# Substitutions in an antibody Fv against a Dyadobacter response regulator

The target is a response regulator transcription factor from Dyadobacter, possibly a single domain of it: MLDNYKTSKKRDLLTPRQNEIARYLIQGLCTSFIAEKTGLHISTISTFKSAIFQKLGIDNVLKLKQILEADEN

The starting Fv, numbered sequentially along its heavy (H:) and light (L:) chains, is: VH: QVQLVQSGAEVKKPGSSVKVSCKASGDSLYDYRVSWVRQAPGQGLEWMGGIALMADFTNYAPKFQDTVTITADKSTNTVYMEMRSLRSEDTAVYYCASGDLSSDNIGGFDPWGQGTLVTVSS VL: QSALTQPASVSGSPGQSITISCTGTSSNIGDTKYVSWYQQHPGKAPKLMIFDVSKRPSGVSNRFSGSKSGNTASLTISGLQVEDEADYYCSSANASLTKVVFGGGTKLTVL

Modelled complex:
Amino acid sequence: MLDNYKTSKKRDLLTPRQNEIARYLIQGLCTSFIAEKTGLHISTISTFKSAIFQKLGIDNVLKLKQILEADEN
Amino acid sequence: QVQLVQSGAEVKKPGSSVKVSCKASGDSLYDYRVSWVRQAPGQGLEWMGGIALMADFTNYAPKFQDTVTITADKSTNTVYMEMRSLRSEDTAVYYCASGDLSSDNIGGFDPWGQGTLVTVSS
Amino acid sequence: QSALTQPASVSGSPGQSITISCTGTSSNIGDTKYVSWYQQHPGKAPKLMIFDVSKRPSGVSNRFSGSKSGNTASLTISGLQVEDEADYYCSSANASLTKVVFGGGTKLTVL
Repeated sequence: MLDNYKTSKKRDLLTPRQNEIARYLIQGLCTSFIAEKTGLHISTISTFKSAIFQKLGIDNVLKLKQILEADEN
Repeated sequence: QVQLVQSGAEVKKPGSSVKVSCKASGDSLYDYRVSWVRQAPGQGLEWMGGIALMADFTNYAPKFQDTVTITADKSTNTVYMEMRSLRSEDTAVYYCASGDLSSDNIGGFDPWGQGTLVTVSS
Repeated sequence: QSALTQPASVSGSPGQSITISCTGTSSNIGDTKYVSWYQQHPGKAPKLMIFDVSKRPSGVSNRFSGSKSGNTASLTISGLQVEDEADYYCSSANASLTKVVFGGGTKLTVL
């Protein structure tokens, strides 16, 4: 199972909407700004963070950034 | 405004399963969080879990995570709550209740479905 | 026991004000802004009366107000009317709205 993840991009596990939110998060944008930019409630941005972190098995934005930057290279 | 209409009352035997539906009209469930809340006769409200379709996220209160599955069918604009291994103490009115993911009042539940009575008796 | 403690009952006369308390901990009342109040008449679904501690949804009378001090939230109903007789529930949620708890409920009697 772990070896399969080495041959595919982890961002492919995320929905298009989750990917959009994840990219804002790794740019260092605060949740209130992301909420304003997307028209979503700030608690909804927190829900997205929980969903993204759960799918990727991570617990912070630094790890998210490492994953997404590795996938782009 | 979204409106939530639930499936009809059910009578079940202990050990069986029930699947209650919550159909939305007037708006797409994609934009909503939908929770399930139950109320045993003469008792208070108890949150069971919820689903946020846009965020692709479903979660449960610890008490229910082994027996409850919440799913959604976007094509029919319907959320389902399935409860397995029913016991007599699971007799309750089961409500779906929602919040718009972009609304200021999302921290509260508005609107609610009309409720579905599930009776579990031997 | 409910995670949030409410009195089992309160009563008041028409025209009076009453307050219903909802006591929890720092984690489920003190530190969250997601505190809500619901009114439930017999045989009916709950109706949202207050959200975010003190905000009223559109269509809810300004006779209903909410507040919080420390780990206790309060619902105040001024100008009490016979139709206010119902069960009232507080609830709280965490920042991501993934943990929701309700109080045990309070029966309001209008005498």

All structures and outcomes here are computed predictions, and none has been checked by experiment.

1. The first candidate changes M to D at position H:54 in CDR-H2, where methionine rests against the target's R17, L40 and F48 (target residues carry no prefix). It ranks far lower than the starting design, which remains the current lead. No reliable bound arrangement emerges. Although R17 offers a positive charge, L40 and F48 are nonpolar, and burying a short, charged side chain against them is probably costly.

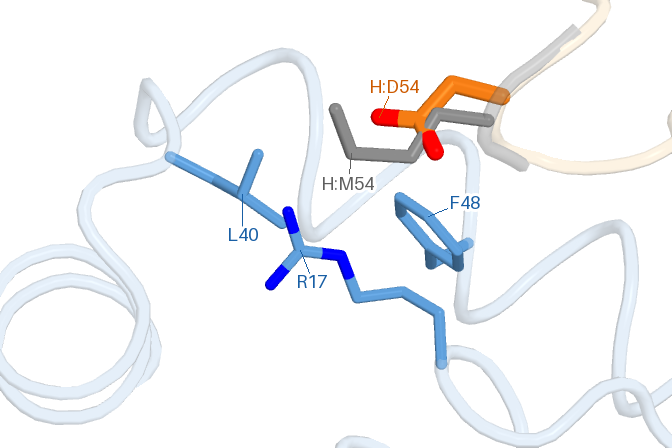
M to D at H:54, with the old side chain gray, the new one orange, and target residues R17, L40 and F48 blue. Only one of the repeated predictions is pictured each time, with dashes for its possible hydrogen bonds; the text follows the consensus of the predictions, so the two can differ.

2. In CDR-H3, S to K at position H:102 replaces a serine that lies against the target's L40. Predicted affinity rises, and this candidate becomes the current lead. Lysine touches the same leucine, so the contacts alone do not explain the gain. Its longer hydrocarbon stem or its positive charge may suit this spot.

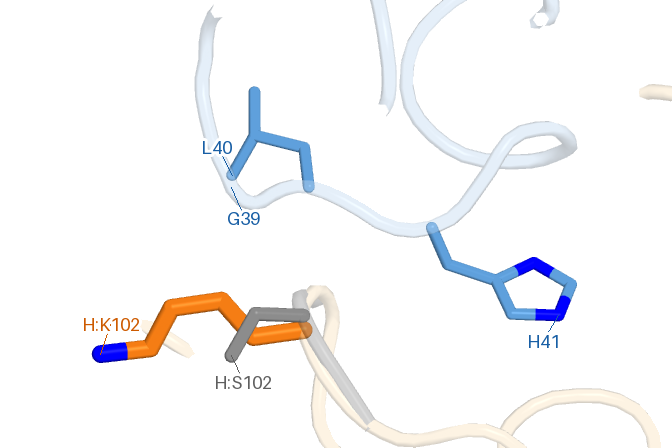
S to K at H:102, beside target residues G39, L40 and H41.

3. This candidate pairs Y to F at position L:34 in CDR-L1 with S to L at position L:96 in CDR-L3. The tyrosine meets the target's H41 and S43, while the serine touches S46 and makes a backbone hydrogen bond with T47. The pair ranks far lower and is dropped. Its placement on the target is uncertain. Each substitution removes a hydroxyl near polar target residues, and leucine adds bulk, so either could be responsible.

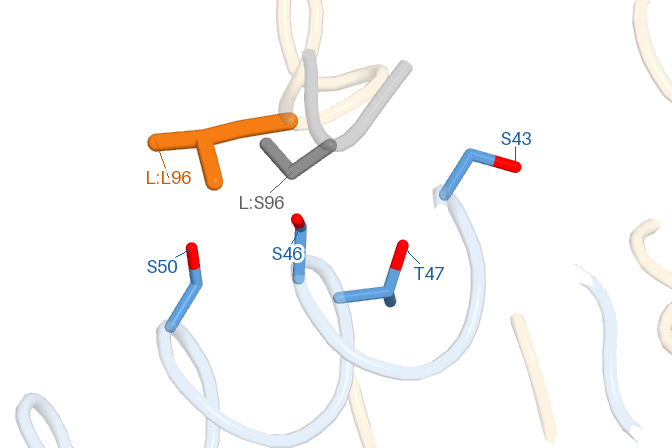
S to L at L:96, with target residues S43, S46, T47 and S50.

4. R to L at position H:33 in CDR-H1 comes with A to W at position H:55 in CDR-H2. The arginine hydrogen-bonds to T47 in the starting design but has no stable contact in the current lead. The alanine sits against F48 and forms a backbone hydrogen bond with Q18. Predicted affinity falls sharply, and the lead stands. There is no dependable complex to inspect. Tryptophan may be too large for the space by F48, though losing the arginine could also matter.

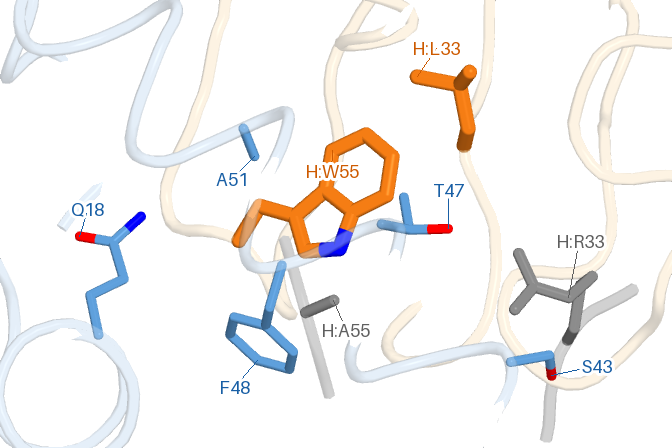
A to W at H:55 and R to L at H:33, with target residues Q18, S43, T47, F48 and A51.

5. A single substitution, Y to S at position L:34, removes the ring that leans on the target's H41 and S43. The candidate ranks lower, so tyrosine stays. Serine makes no lasting contact with the target. It still offers a hydroxyl but is probably too short to reach the surface that tyrosine covers.

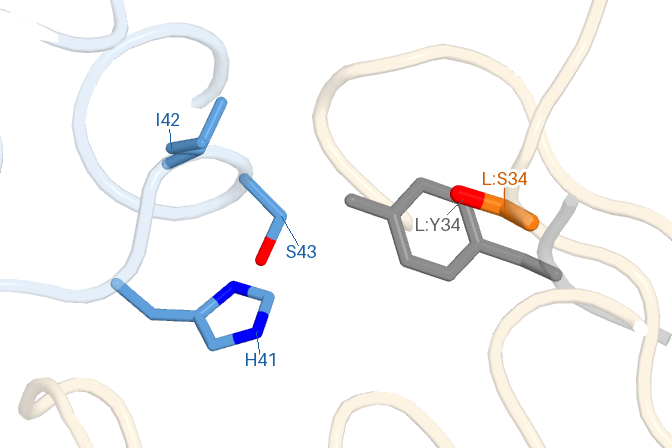
Y to S at L:34, near target residues H41, I42 and S43.

6. S to Y at position H:103 enlarges a CDR-H3 residue that only grazes the target's H41. Predicted affinity falls, and serine is retained. The tyrosine does lie against G39 and L40, and its backbone hydrogen-bonds to that of G39. These added contacts do not account for the decline; fitting the ring may carry a cost elsewhere in the loop.

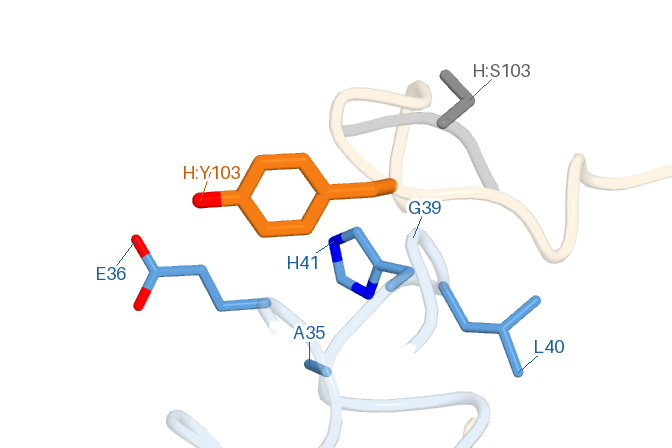
S to Y at H:103, with the old binder overlaid on the new pose near target residues G39, L40 and H41.

7. In CDR-H2, D to Y at position H:56 replaces an aspartate that touches the target's T15 and forms a salt bridge with K55. This ranks far below the current lead and is set aside. The variant cannot be placed with confidence. A neutral ring cannot supply the negative charge that complements K55, which is a likely cause.

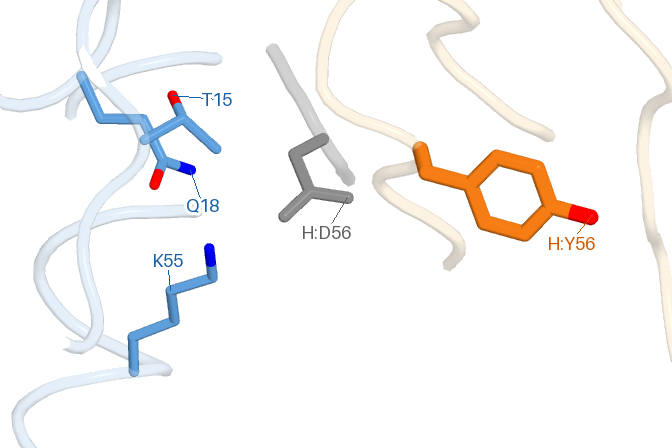
D to Y at H:56, overlaid on the earlier design's pose, with target residues T15, Q18 and K55.

8. Here R to L at position H:33 is combined with K to E at position H:102. The arginine has no consistent target partner, and the lysine rests on L40. A large fall in predicted affinity leaves the lead unchanged. No trustworthy binding geometry results. Reversing the charge at H:102 may hurt, but this candidate shares its H:33 leucine with candidate 4, and neither substitution is isolated.

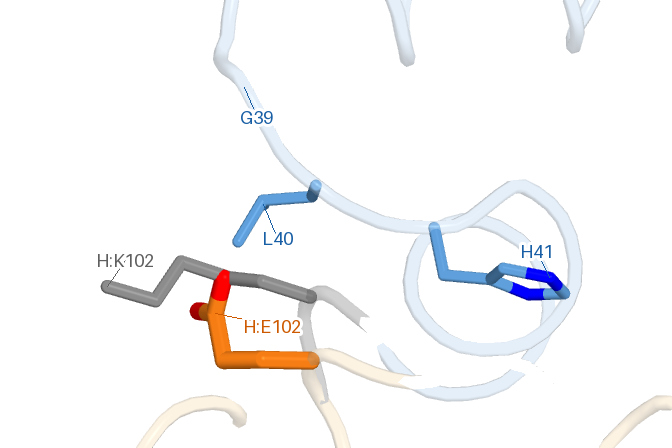
K to E at H:102, beside target residues G39, L40 and H41.

9. F to S at position H:57 in CDR-H2 accompanies A to E at position L:95 in CDR-L3. The phenylalanine lies across the target's helical residues T47, S50 and A51, while the alanine just brushes S43 and S46. The candidate ranks higher, and both substitutions enter the current lead. Serine only skims T47 and A51, whereas glutamate gains a hydrogen bond to S46. The benefit could come from that bond, from removing a bulky ring beside a fairly polar helix face, or from both.

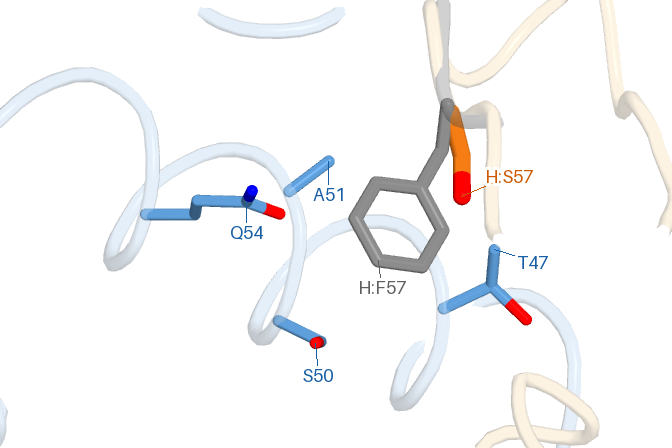
F to S at H:57, with target residues T47, S50, A51 and Q54.

10. Within CDR-H2, A to G at position H:55 joins S to Y at position H:57. The alanine contacts F48 and has a backbone hydrogen bond with Q18; the serine lightly touches T47 and A51. Predicted affinity falls steeply, so neither is kept. The bound arrangement is unresolved. Glycine removes a methyl group and may loosen the loop, while tyrosine returns bulk to H:57, and their effects cannot be separated.

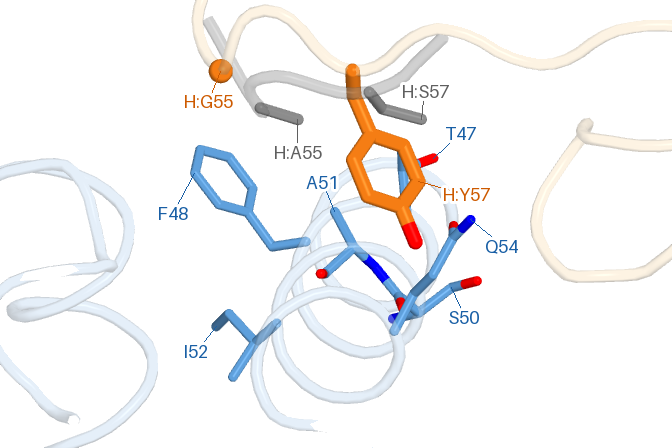
A to G at H:55 and S to Y at H:57, overlaid on the earlier design's pose, with target residues including T47, F48, S50 and A51.

11. D to A at position H:56 trims away the carboxylate that pairs with the target's K55, beside T15. The result ranks far lower, and aspartate stays. No convincing complex is predicted. Since small alanine and large tyrosine both fare badly here, loss of the charge is a better explanation than size.

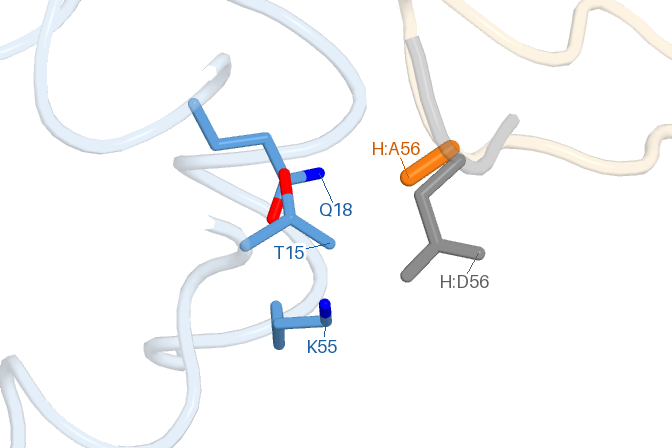
D to A at H:56, overlaid on the earlier design's pose, with target residues T15, Q18 and K55.

12. This candidate carries Y to F at position L:34 and E to I at position L:95. The tyrosine covers the target's H41 and S43, and the glutamate hydrogen-bonds to S46. Predicted affinity falls a long way, and the lead holds. The Fv has no well-defined position on the target. Both substitutions strip polar groups from beside the target's serines. Phenylalanine at L:34 also appears in candidate 3, which hints that the tyrosine hydroxyl matters, but neither candidate isolates it.

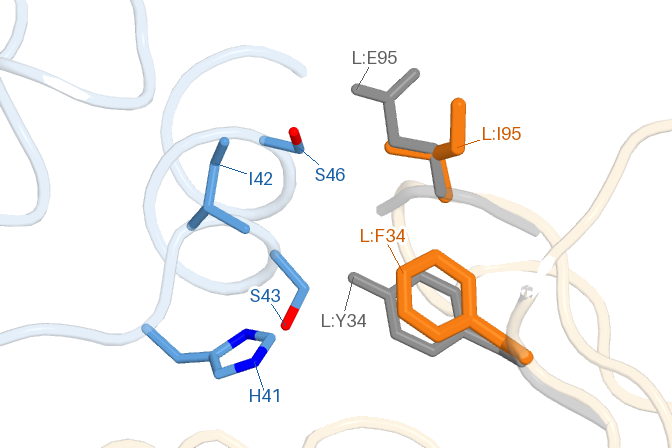
E to I at L:95 and Y to F at L:34, overlaid on the earlier design's pose, with target residues H41, I42, S43 and S46.

13. R to T at position H:33 is paired with T to N at position L:98 in CDR-L3. The arginine lacks a persistent contact, and the threonine at L:98 hardly reaches the target's S50. The candidate ranks much lower and is discarded. Asparagine gains a hydrogen bond to S50, H:T33 finds no stable partner, and L:S96 loses its contact with S46. Every candidate replacing H:R33 has fallen heavily, so arginine may support the interface indirectly, although a second substitution is always present.

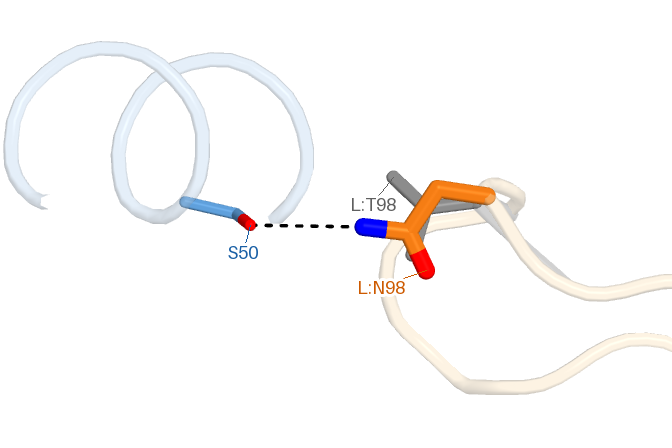
T to N at L:98, beside the target's S50.

14. L to F at position H:101 in CDR-H3 comes with Y to S at position L:34. The leucine rests on the target's T44 and makes backbone hydrogen bonds with H41 and T44; the tyrosine meets H41 and S43. Predicted affinity falls greatly, and the lead is unchanged. Phenylalanine keeps the T44 interactions but loses the bond to H41, and serine has no steady hold on the target. The decline exceeds that for the serine alone on an earlier lead, suggesting that phenylalanine adds its own penalty.

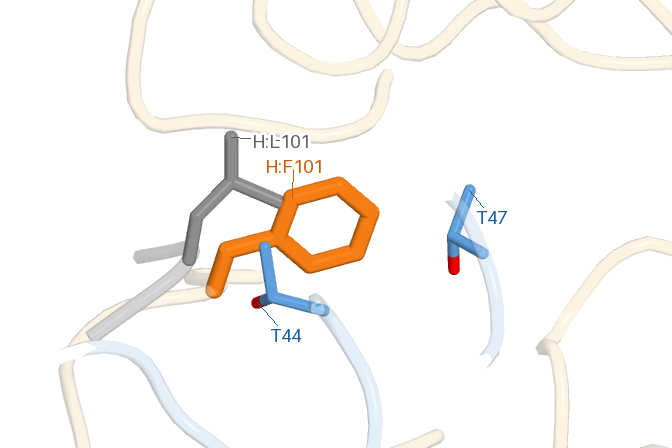
L to F at H:101, with target residues T44 and T47.

15. N to G at position H:105 in CDR-H3 is combined with L to F at position L:97 in CDR-L3. The asparagine has no regular target contact, while the leucine lies against S43. This candidate ranks higher and becomes the current lead. Phenylalanine stays on S43, and glycine grazes H41. Nearby, H:S103 now meets G39 and bonds to it backbone to backbone, while H:K102 stops resting on L40 and H:I106 on H41. Glycine may let CDR-H3 settle differently, though the larger ring at L:97 could also contribute.

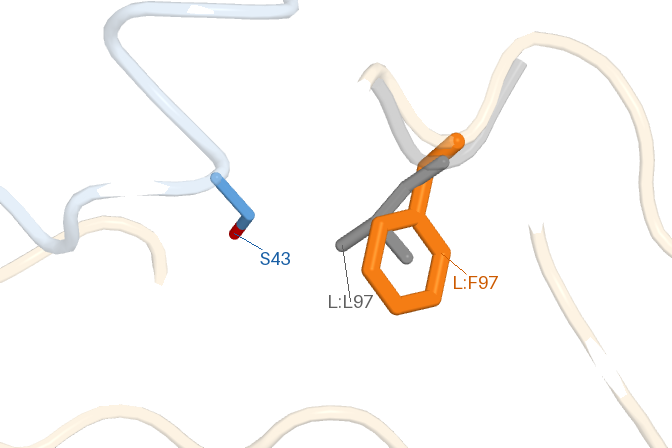
L to F at L:97, beside the target's S43.

16. L to T at position H:101 accompanies E to S at position L:95. The leucine sits on T44, with backbone hydrogen bonds to H41 and T44; the glutamate now only brushes S43 and S46. Predicted affinity falls sharply, and both are rejected. The new residues keep essentially the same contacts, leaving the loss unexplained. Threonine may fill the space less well than leucine, or the charge at L:95 may matter.

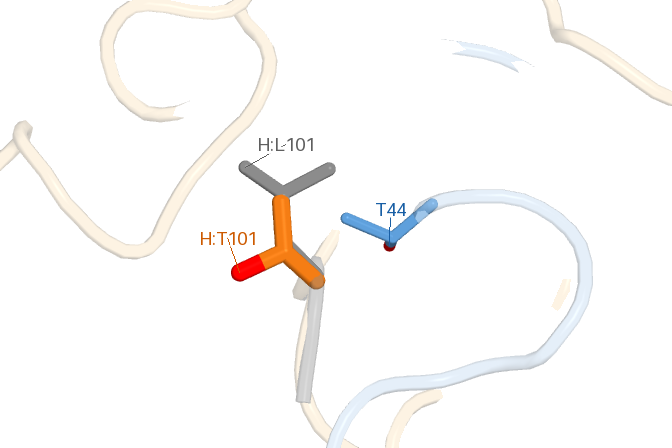
L to T at H:101, beside the target's T44.

17. S to Y at position L:96 replaces the serine that touches the target's S46 and has a backbone hydrogen bond with T47. The candidate ranks lower, so serine remains. Tyrosine preserves those interactions and also reaches S50, so no lost contact explains the result. A small residue may simply fit better against this helix, which would also agree with candidate 3.

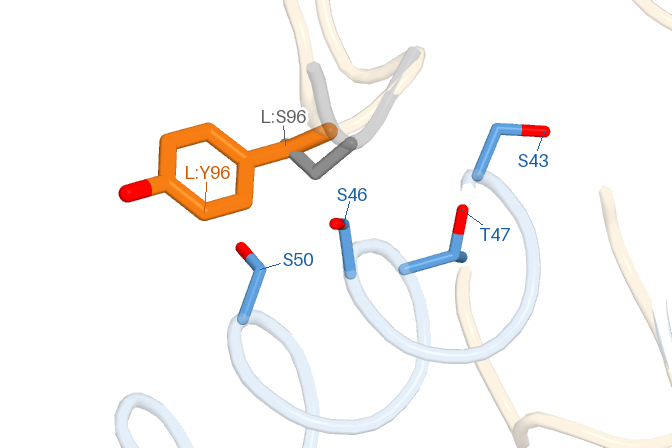
S to Y at L:96, with target residues S43, S46, T47 and S50.

The best design overall is candidate 15, which ranks far higher than the start and has a confidently predicted interface. It carries F to S at H:57, S to K at H:102, N to G at H:105, A to E at L:95 and L to F at L:97.

Its sequence is: VH: QVQLVQSGAEVKKPGSSVKVSCKASGDSLYDYRVSWVRQAPGQGLEWMGGIALMADSTNYAPKFQDTVTITADKSTNTVYMEMRSLRSEDTAVYYCASGDLKSDGIGGFDPWGQGTLVTVSS VL: QSALTQPASVSGSPGQSITISCTGTSSNIGDTKYVSWYQQHPGKAPKLMIFDVSKRPSGVSNRFSGSKSGNTASLTISGLQVEDEADYYCSSANESFTKVVFGGGTKLTVL

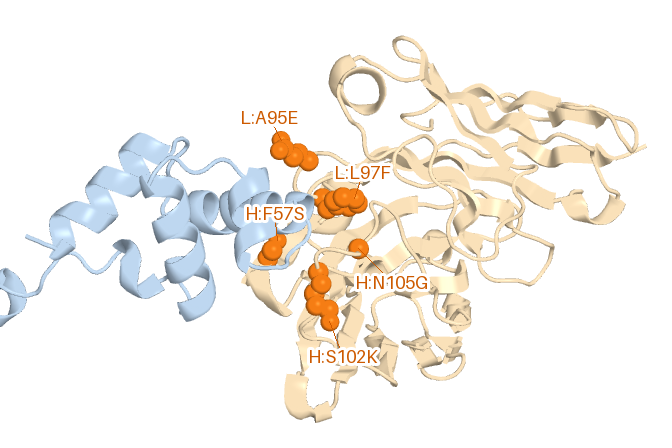
The whole final complex, with the target pale blue, the binder pale orange, and side chains that differ from the start as orange spheres.

Against this target, the predictions favor a CDR-H3 whose backbone pairs with the loop from G39 to H41. H:L101 and H:K102 bond to the backbone of H41, and H:S103 to that of G39. The preferred side chains are leucine at H:101 against T44, lysine at H:102 and a small serine at H:103. In CDR-H2, they favor nonpolar methionine at H:54 against L40 and F48, a negative charge at H:56 for K55, and probably a compact alanine at H:55 by Q18, T47 and F48.

Along the target's helix, the predictions favor tyrosine at L:34 over S43 and the adjoining H41, and a small residue at L:96 by S46 and T47. Arginine at H:33, which hydrogen-bonds to T47 in the final design, appears worth keeping. Serine at H:57 with glutamate at L:95, and glycine at H:105 with phenylalanine at L:97, are supported only as pairs. The predictions argue against putting an acid at H:54, neutralizing H:56, shortening L:34, or placing large rings at H:103 and L:96, even where those rings touch more of the target.